# Tuning a minibinder against a DUF385 protein

The target is a DUF385 domain-containing protein from an Anaerolineae bacterium.

Target sequence: MCVLVPITGTPYTEIMVQIYSEKVTHNLMSDQTPSTSQRPPAWLFKNIVNPIMKTILRSPLHGLLSNGLIILSFKGSKSGKVFSTPVAYHHLDAKTLMVMTRSTWWKNFSRGETVTVRLKGQVYQGTPSITLDNEVVWGHISGFLAEHHNPRRVGIMVAPDASPAEIRQAAADMLAITIALK

Starting binder: DDEFDEFNFSLDSDDAKEYASIIADYFLDNGASPEVAEAIKSMSASEFRSFLQTVYNLAKAYERRLAA

Predicted starting complex, target first:
């Protein structure tokens, strides 16, 4: 039982490399500025890593990630659609979470609207407050690092021996979201 | 319709190994033991895809219990 395999045709791997190369070239030709490429490409994070992390966090195996990550869910202010994203967090106290991020989705929070938090396998409602004051944000980051000693847990990519000043500079574009759990 | 199943099924072997490494680093960074992170990194592509499918099926079952 021999099945003839087409001799002509581009191997799957070569097609995927061609597609990827074209996407990279196109992005370089657009309005790209330096420095955003120090992390995995945004499409990889959005389409691959985030869905995997959300699936784990929604399962009984959430303990693999839930000491450092929650799922934050909120309605888009314009579309009304619910968006969900895994984010790094830590406790300010028993009912208050701190989230630090560079993302702009915080602009979807209107005053007084609640968000949904999946925290360690349980679902809560919470009231978010946003802080853009650089000194307050740095205060929160410093407190986190004093306890956990790992800037990478909040998305600060620095060398292992980076000084506090280097860490602060790498975190200069971060903001803080405080979530009061109900 | 399960967009996750389509995603997971289409994952080729080289991509699956890369993603397992990325996910294992997230586990380690978020408090999982080094043994767990190493176990994930040591998975074959087919083992990692099976792991993801299992976690997804467990998540769906868990969400059904919460909705009841």

All structures and binding outcomes here are model predictions, and experiments might show something different.

## Along binder helices 4 and 2

The first candidate carries L58I in binder helix 4, where leucine just grazes target S59 and P60. Against the target, this variant is predicted to perform worse than the parent sequence, meaning the best design so far. It has no reliable modelled placement, so contacts cannot explain the loss. One possibility is that isoleucine, which branches next to the backbone, suits the helix less well.

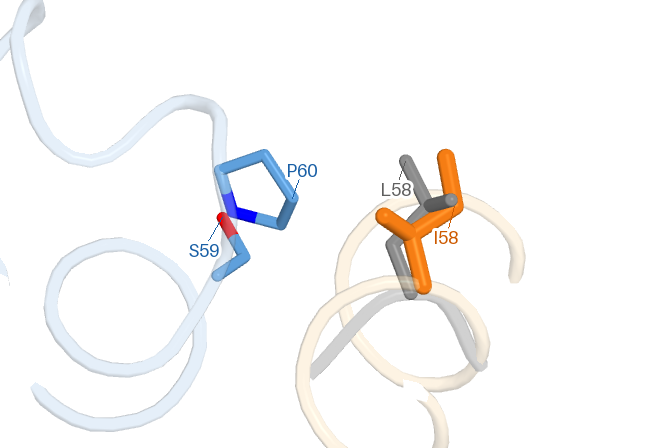
L58I is overlaid on the earlier pose near target S59 and P60, with the old side chain gray, the new one orange and target residues blue. Throughout, dashed lines are the polar contacts of just the one model drawn; a bond that most other predictions lack is treated as absent in the text.

Next come Y19M and I22V in helix 2. Binder Y19 rests against target L44 and I48, while I22 brushes target L44 and V49. Versus the parent sequence, the pair is expected to bind worse. Its placement is uncertain. Both side chains shrink and may cover this hydrophobic patch less fully, though their effects cannot be separated here.

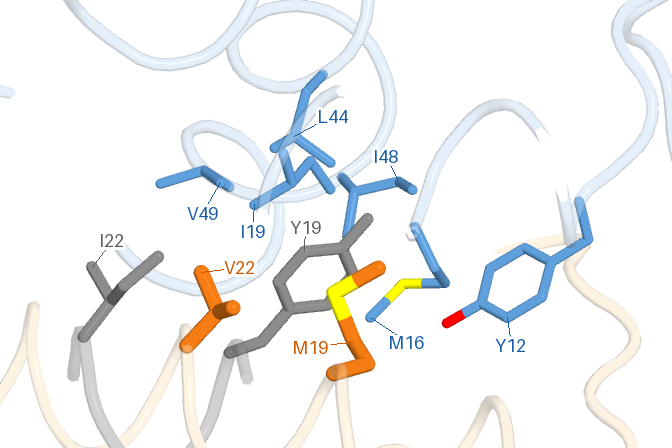
Y19M and I22V are shown with target residues including L44, I48 and V49.

E63Q removes a negative charge from helix 4, where glutamate sits just within reach of target R58 and R118. The edit seems to diminish predicted affinity. No dependable pose emerges, but a neutral amide would plausibly be less attracted to these arginines than an acid is.

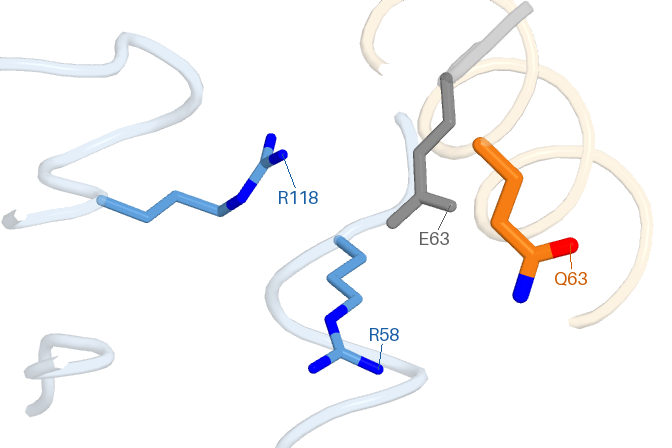
E63Q is overlaid on the earlier pose beside target R58 and R118.

## The side chains of helix 1 and the end of helix 4

This candidate combines F7Y and L66F. Binder F7, in helix 1, lies against target I48 and I52, and L66 skims target R118. The variant performs worse than the parent sequence in the prediction, and its bound position is unresolved. A hydroxyl among hydrophobic side chains could be costly, but the added ring at binder position 66 could also be responsible.

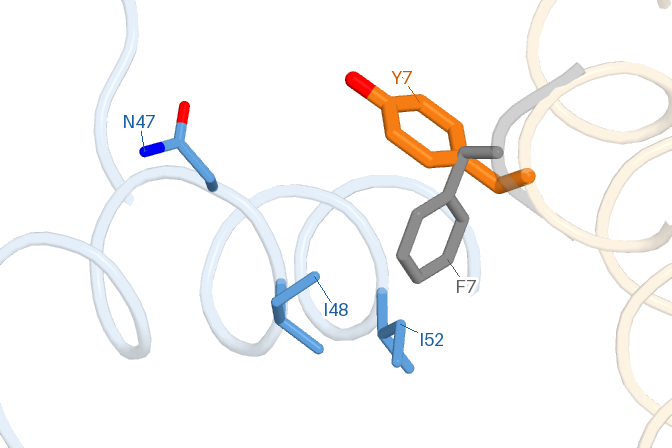
F7Y is overlaid on the earlier pose near target N47, I48 and I52.

Y62W enlarges the helix 4 ring that leans on target R58 and P60. Versus the parent sequence, it is predicted to bind worse. There is no trustworthy pose to inspect, so a poor fit for the bulkier indole is only a guess.

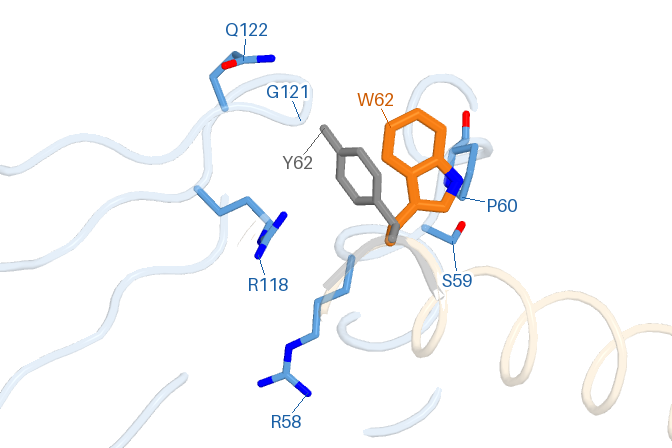
Y62W is overlaid on the earlier pose among target residues including R58, P60 and R118.

F7L replaces the binder ring that meets target I48 and I52 with a smaller aliphatic group. It seems to enhance computed affinity, and F7L is carried forward. Leucine keeps both partners as the binder shifts, although binder D29 loses its backbone hydrogen bond with target R153. A compact, nonpolar side chain may settle between the isoleucines more easily than a ring.

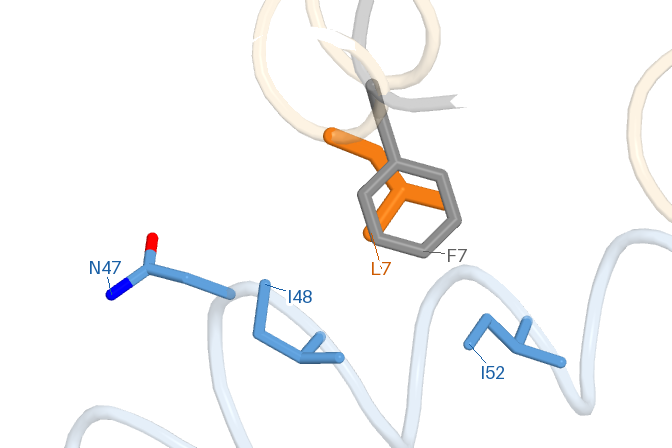
F7L is shown with target N47, I48 and I52.

## Around the target's P60 loop and its flanking helices

L58E puts a charge where the binder's leucine now rests on target P60. Against the target, this variant is predicted to perform far worse than the parent sequence. It cannot be placed with confidence. Trading a hydrophobic contact for a carboxylate that prefers water may be expensive in this parent's arrangement.

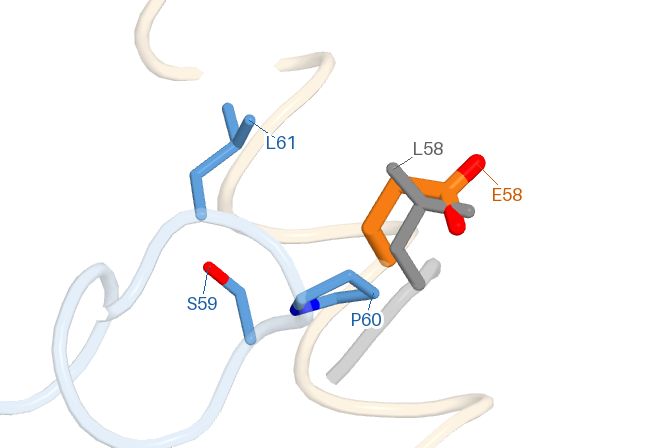
L58E is shown beside target S59, P60 and L61.

F27M changes a helix 2 residue nestled against target I56, L64 and L65. Versus the parent sequence, F27M is expected to bind better, and it is kept. Methionine contacts target M53, I56 and L65, and the pose moves. Binder I22 now meets target L44 and binder I23 reaches target V49 and M53, while binder N30 leaves target L65 and G68. The flexible side chain probably lets helix 2 lie more snugly along the target's hydrophobic helix.

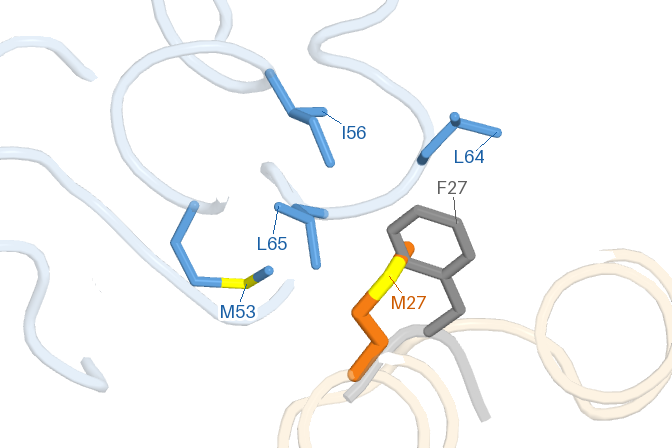
F27M is shown among target M53, I56, L64 and L65.

## The edges of the interface

F9A trims a helix 1 ring that has no consistent contact with the target. It seems to leave predicted affinity intact, and the parent sequence stays as it is. Alanine finds no partner either, though a shift brings binder L58 against target Y12. The ring appears to contribute little to this interface.

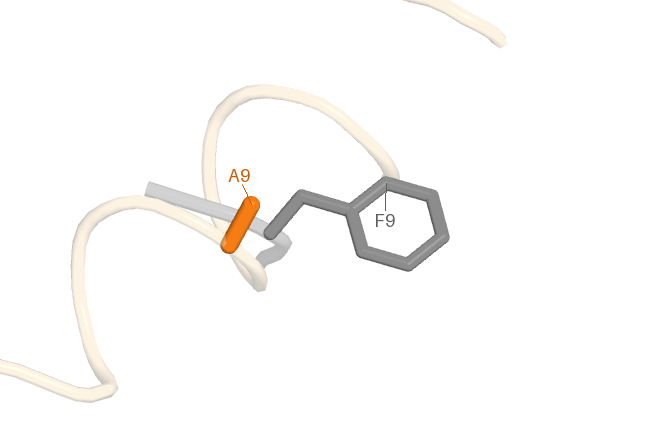
F9A is shown with the old binder overlaid on the new pose and no target residue close enough to draw.

E18D and D29V arrive together in helix 2. Binder E18 has no lasting target contact, whereas D29 forms a salt bridge with target R152. The modelled variant performs worse than the parent sequence. In its shifted pose, binder D18 remains unengaged and V29 only brushes target R152 and R153. The lost charge pair is a plausible cause, but neither edit is tested alone.

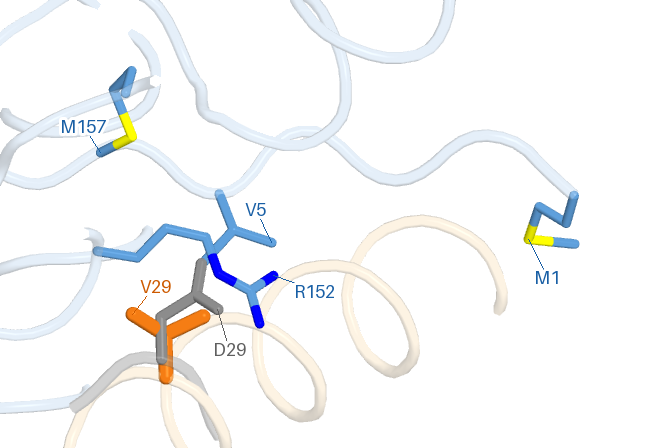
D29V is shown with target M1, V5, R152 and M157.

L58E is now applied to the parent sequence carrying M27, whose L58 contacts target P60 and L61. This candidate is predicted to bind about equally well and is not adopted. Glutamate still lies against target P60. As the pose adjusts, binder Y62 gains a hydrogen bond to the backbone of target G121, and binder E63 loses its packing and salt bridge with target R58. The same edit was very costly before F27M, which suggests that its price depends on how the rest of the binder sits.

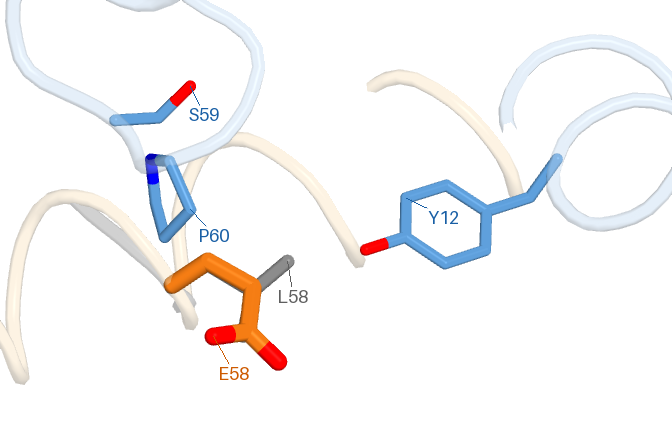
L58E is shown near target Y12, S59 and P60, with the old binder overlaid on the new pose.

## Helix 2 and the surface around target R153

The next candidate pairs I23V with N30H. Binder I23 touches target V49, I52 and M53, and N30 sits against target L69. The pair seems to enhance predicted affinity, and both edits join the parent sequence. Valine retains only target I52, while histidine contacts target L69 and R153 and hydrogen-bonds to the R153 backbone. That polar anchor may outweigh the reduced packing, although the credit cannot be divided between the edits.

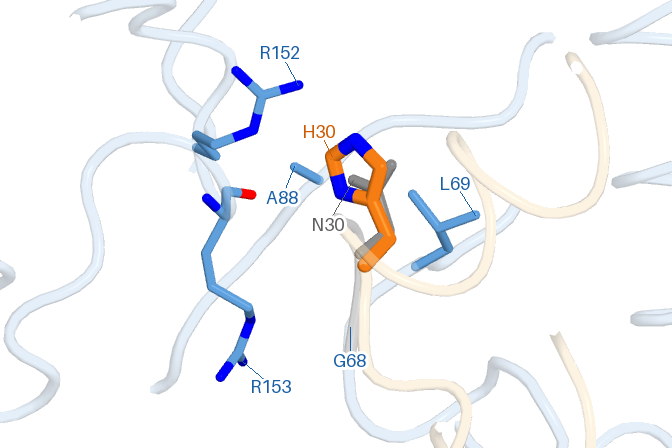
N30H is shown with target G68, L69, A88, R152 and R153.

M27F and Y56R alter the binder methionine that meets target M53, I56 and L65, and the helix 4 tyrosine that covers target T55. Against the target, this variant is computed to perform far worse than the parent sequence. Phenylalanine keeps those partners and adds target L64, but arginine hardly reaches T55. Binder H30 loses both its packing and its hydrogen bond with target R153, and binder E3 trades contact with target P51 for a salt bridge to target R58. Either edit could contribute, the rigid ring by disturbing helix 2 and the arginine by giving up an aromatic contact.

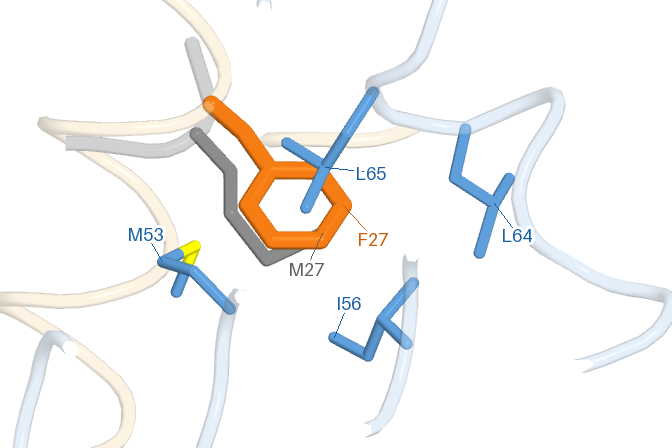
M27F is shown among target M53, I56, L64 and L65.

H30Y replaces the binder histidine that lies against target L69 and R153 and bonds to the latter's backbone. Versus the parent sequence, it is predicted to bind worse. Tyrosine touches target L69, A88 and R153, and a shift brings binder M27 to target L64, but the hydrogen bond is gone. Extra packing apparently does not make up for a well-placed polar interaction.

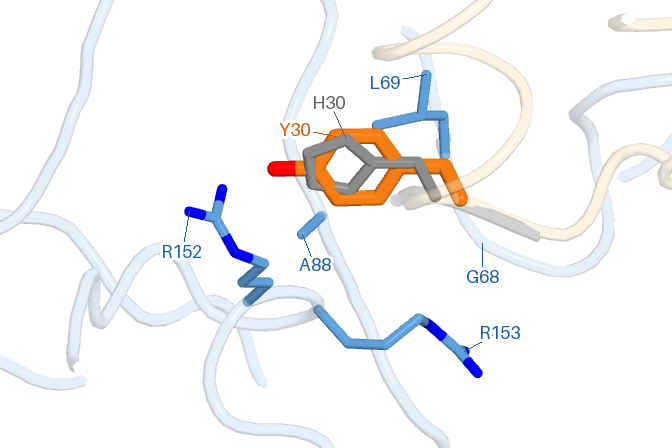
H30Y is shown with target residues including L69, A88 and R153.

## Helix 3 and the flanks of the binding face

A39S adds a hydroxyl in binder helix 3, where alanine makes no regular target contact. It seems to leave computed affinity intact and is not retained. Serine also stays clear of the target, which probably explains the lack of effect.

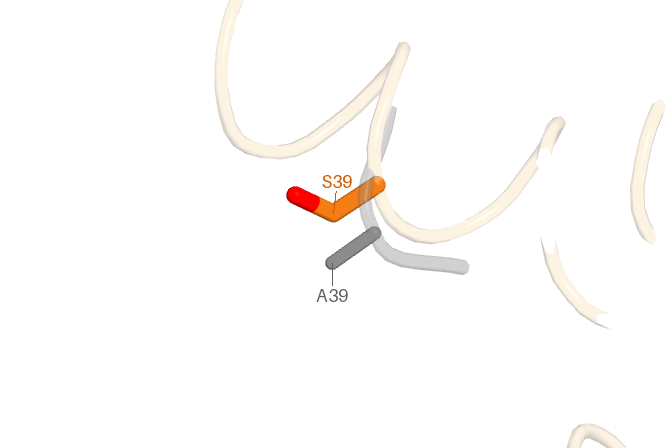
A39S is shown with no target residue near enough to draw.

E63D shortens the binder acid that forms a salt bridge with target R58. In the prediction, this variant performs on par with the parent sequence, which stays unchanged. Aspartate pairs with both target R58 and R118 in a shifted pose. Taken with E63Q, this suggests that the negative charge matters more than side-chain length or an additional bridge.

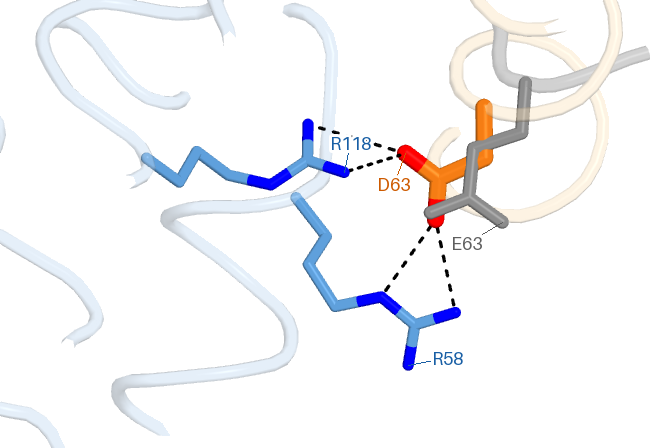
E63D is shown beside target R58 and R118, with the old binder overlaid on the new pose.

Y19M, now on its own, replaces the binder ring resting on target L44 and I48. Versus the parent sequence, it is expected to bind worse. Methionine reaches the same residues, but the binder moves: its F4 gains target I52, its F48 loses that residue, and its E3 leaves target P51. The broad tyrosine ring may seat the binder better than a flexible chain, consistent with the earlier candidate containing Y19M.

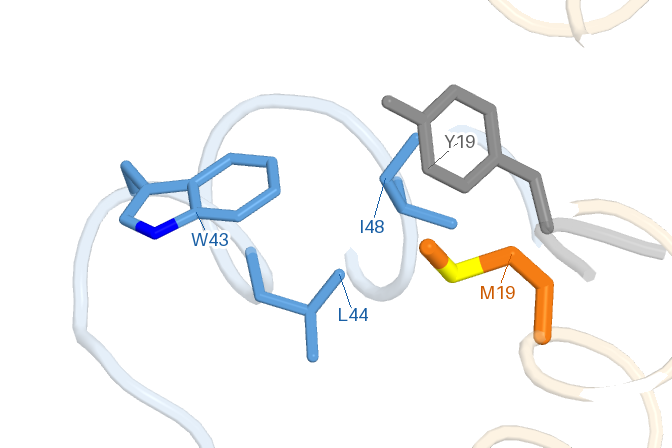
Y19M is shown with target W43, L44 and I48.

A59M and Y62F both lie in helix 4, where binder A59 fits against target R58 and S59, and Y62 against target P60. Together they seem to leave predicted affinity intact, and neither is carried forward. The pose rearranges so that methionine meets target P51 and phenylalanine meets target T55, R58 and S59. Binder F9 picks up target N47 and I48, and binder F48 also reaches I48. Meanwhile, binder L7 leaves target I48 and I52, and binder E3 leaves target P51. The gains and losses may roughly cancel.

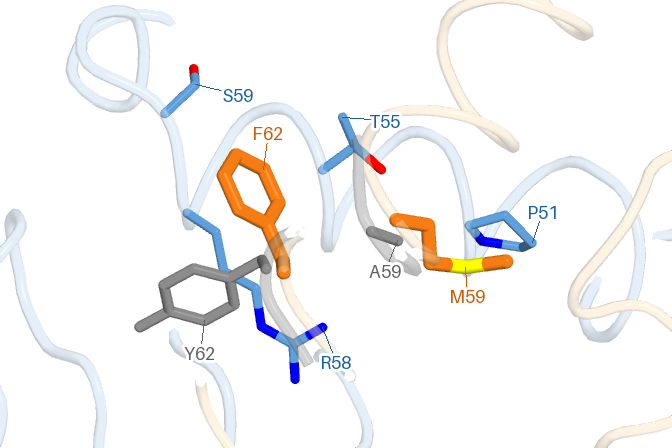
A59M and Y62F are shown near target P51, T55, R58 and S59, with the old binder overlaid on the new pose.

## The whole interface

The best design carries F7L, I23V, F27M and N30H. It is predicted to bind far better than the starting binder, with a confidently modelled interface.

Final binder: DDEFDELNFSLDSDDAKEYASIVADYMLDHGASPEVAEAIKSMSASEFRSFLQTVYNLAKAYERRLAA

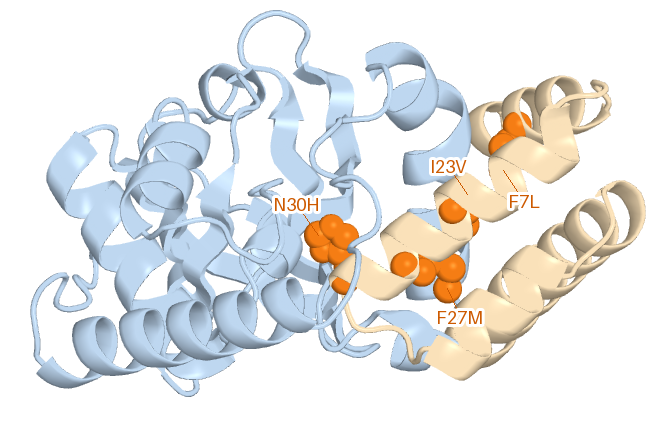
The final complex is shown with the target pale blue, the binder pale orange and the side chains that differ from the start as orange spheres.

The predictions favor a close-fitting hydrophobic face along the target helix from L44 to I56. On the binder, that means a compact leucine at 7, an aromatic tyrosine at 19 and a flexible methionine at 27. Binder I22, V23, Y26, F48, L52, V55 and Y56 extend this face, although none is tested alone. Binder L58, A59 and Y62 cover the target's R58 to L61 stretch.

At the edges, the predictions favor specific polar partners: a histidine at binder position 30 that can hydrogen-bond to the target R153 backbone, an acid at 63 for target R58, and probably an acid at 29 for target R152.

They argue against bulkier rings at binder positions 30 and 62, phenylalanine at 7 or 27, methionine at 19 and a neutral amide at 63. Leucine is the safest choice at 58, where isoleucine fares worse and glutamate is tolerated in only one background. Added contacts alone do not reliably improve predicted binding, especially when they come at the expense of the hydrogen bond to target R153.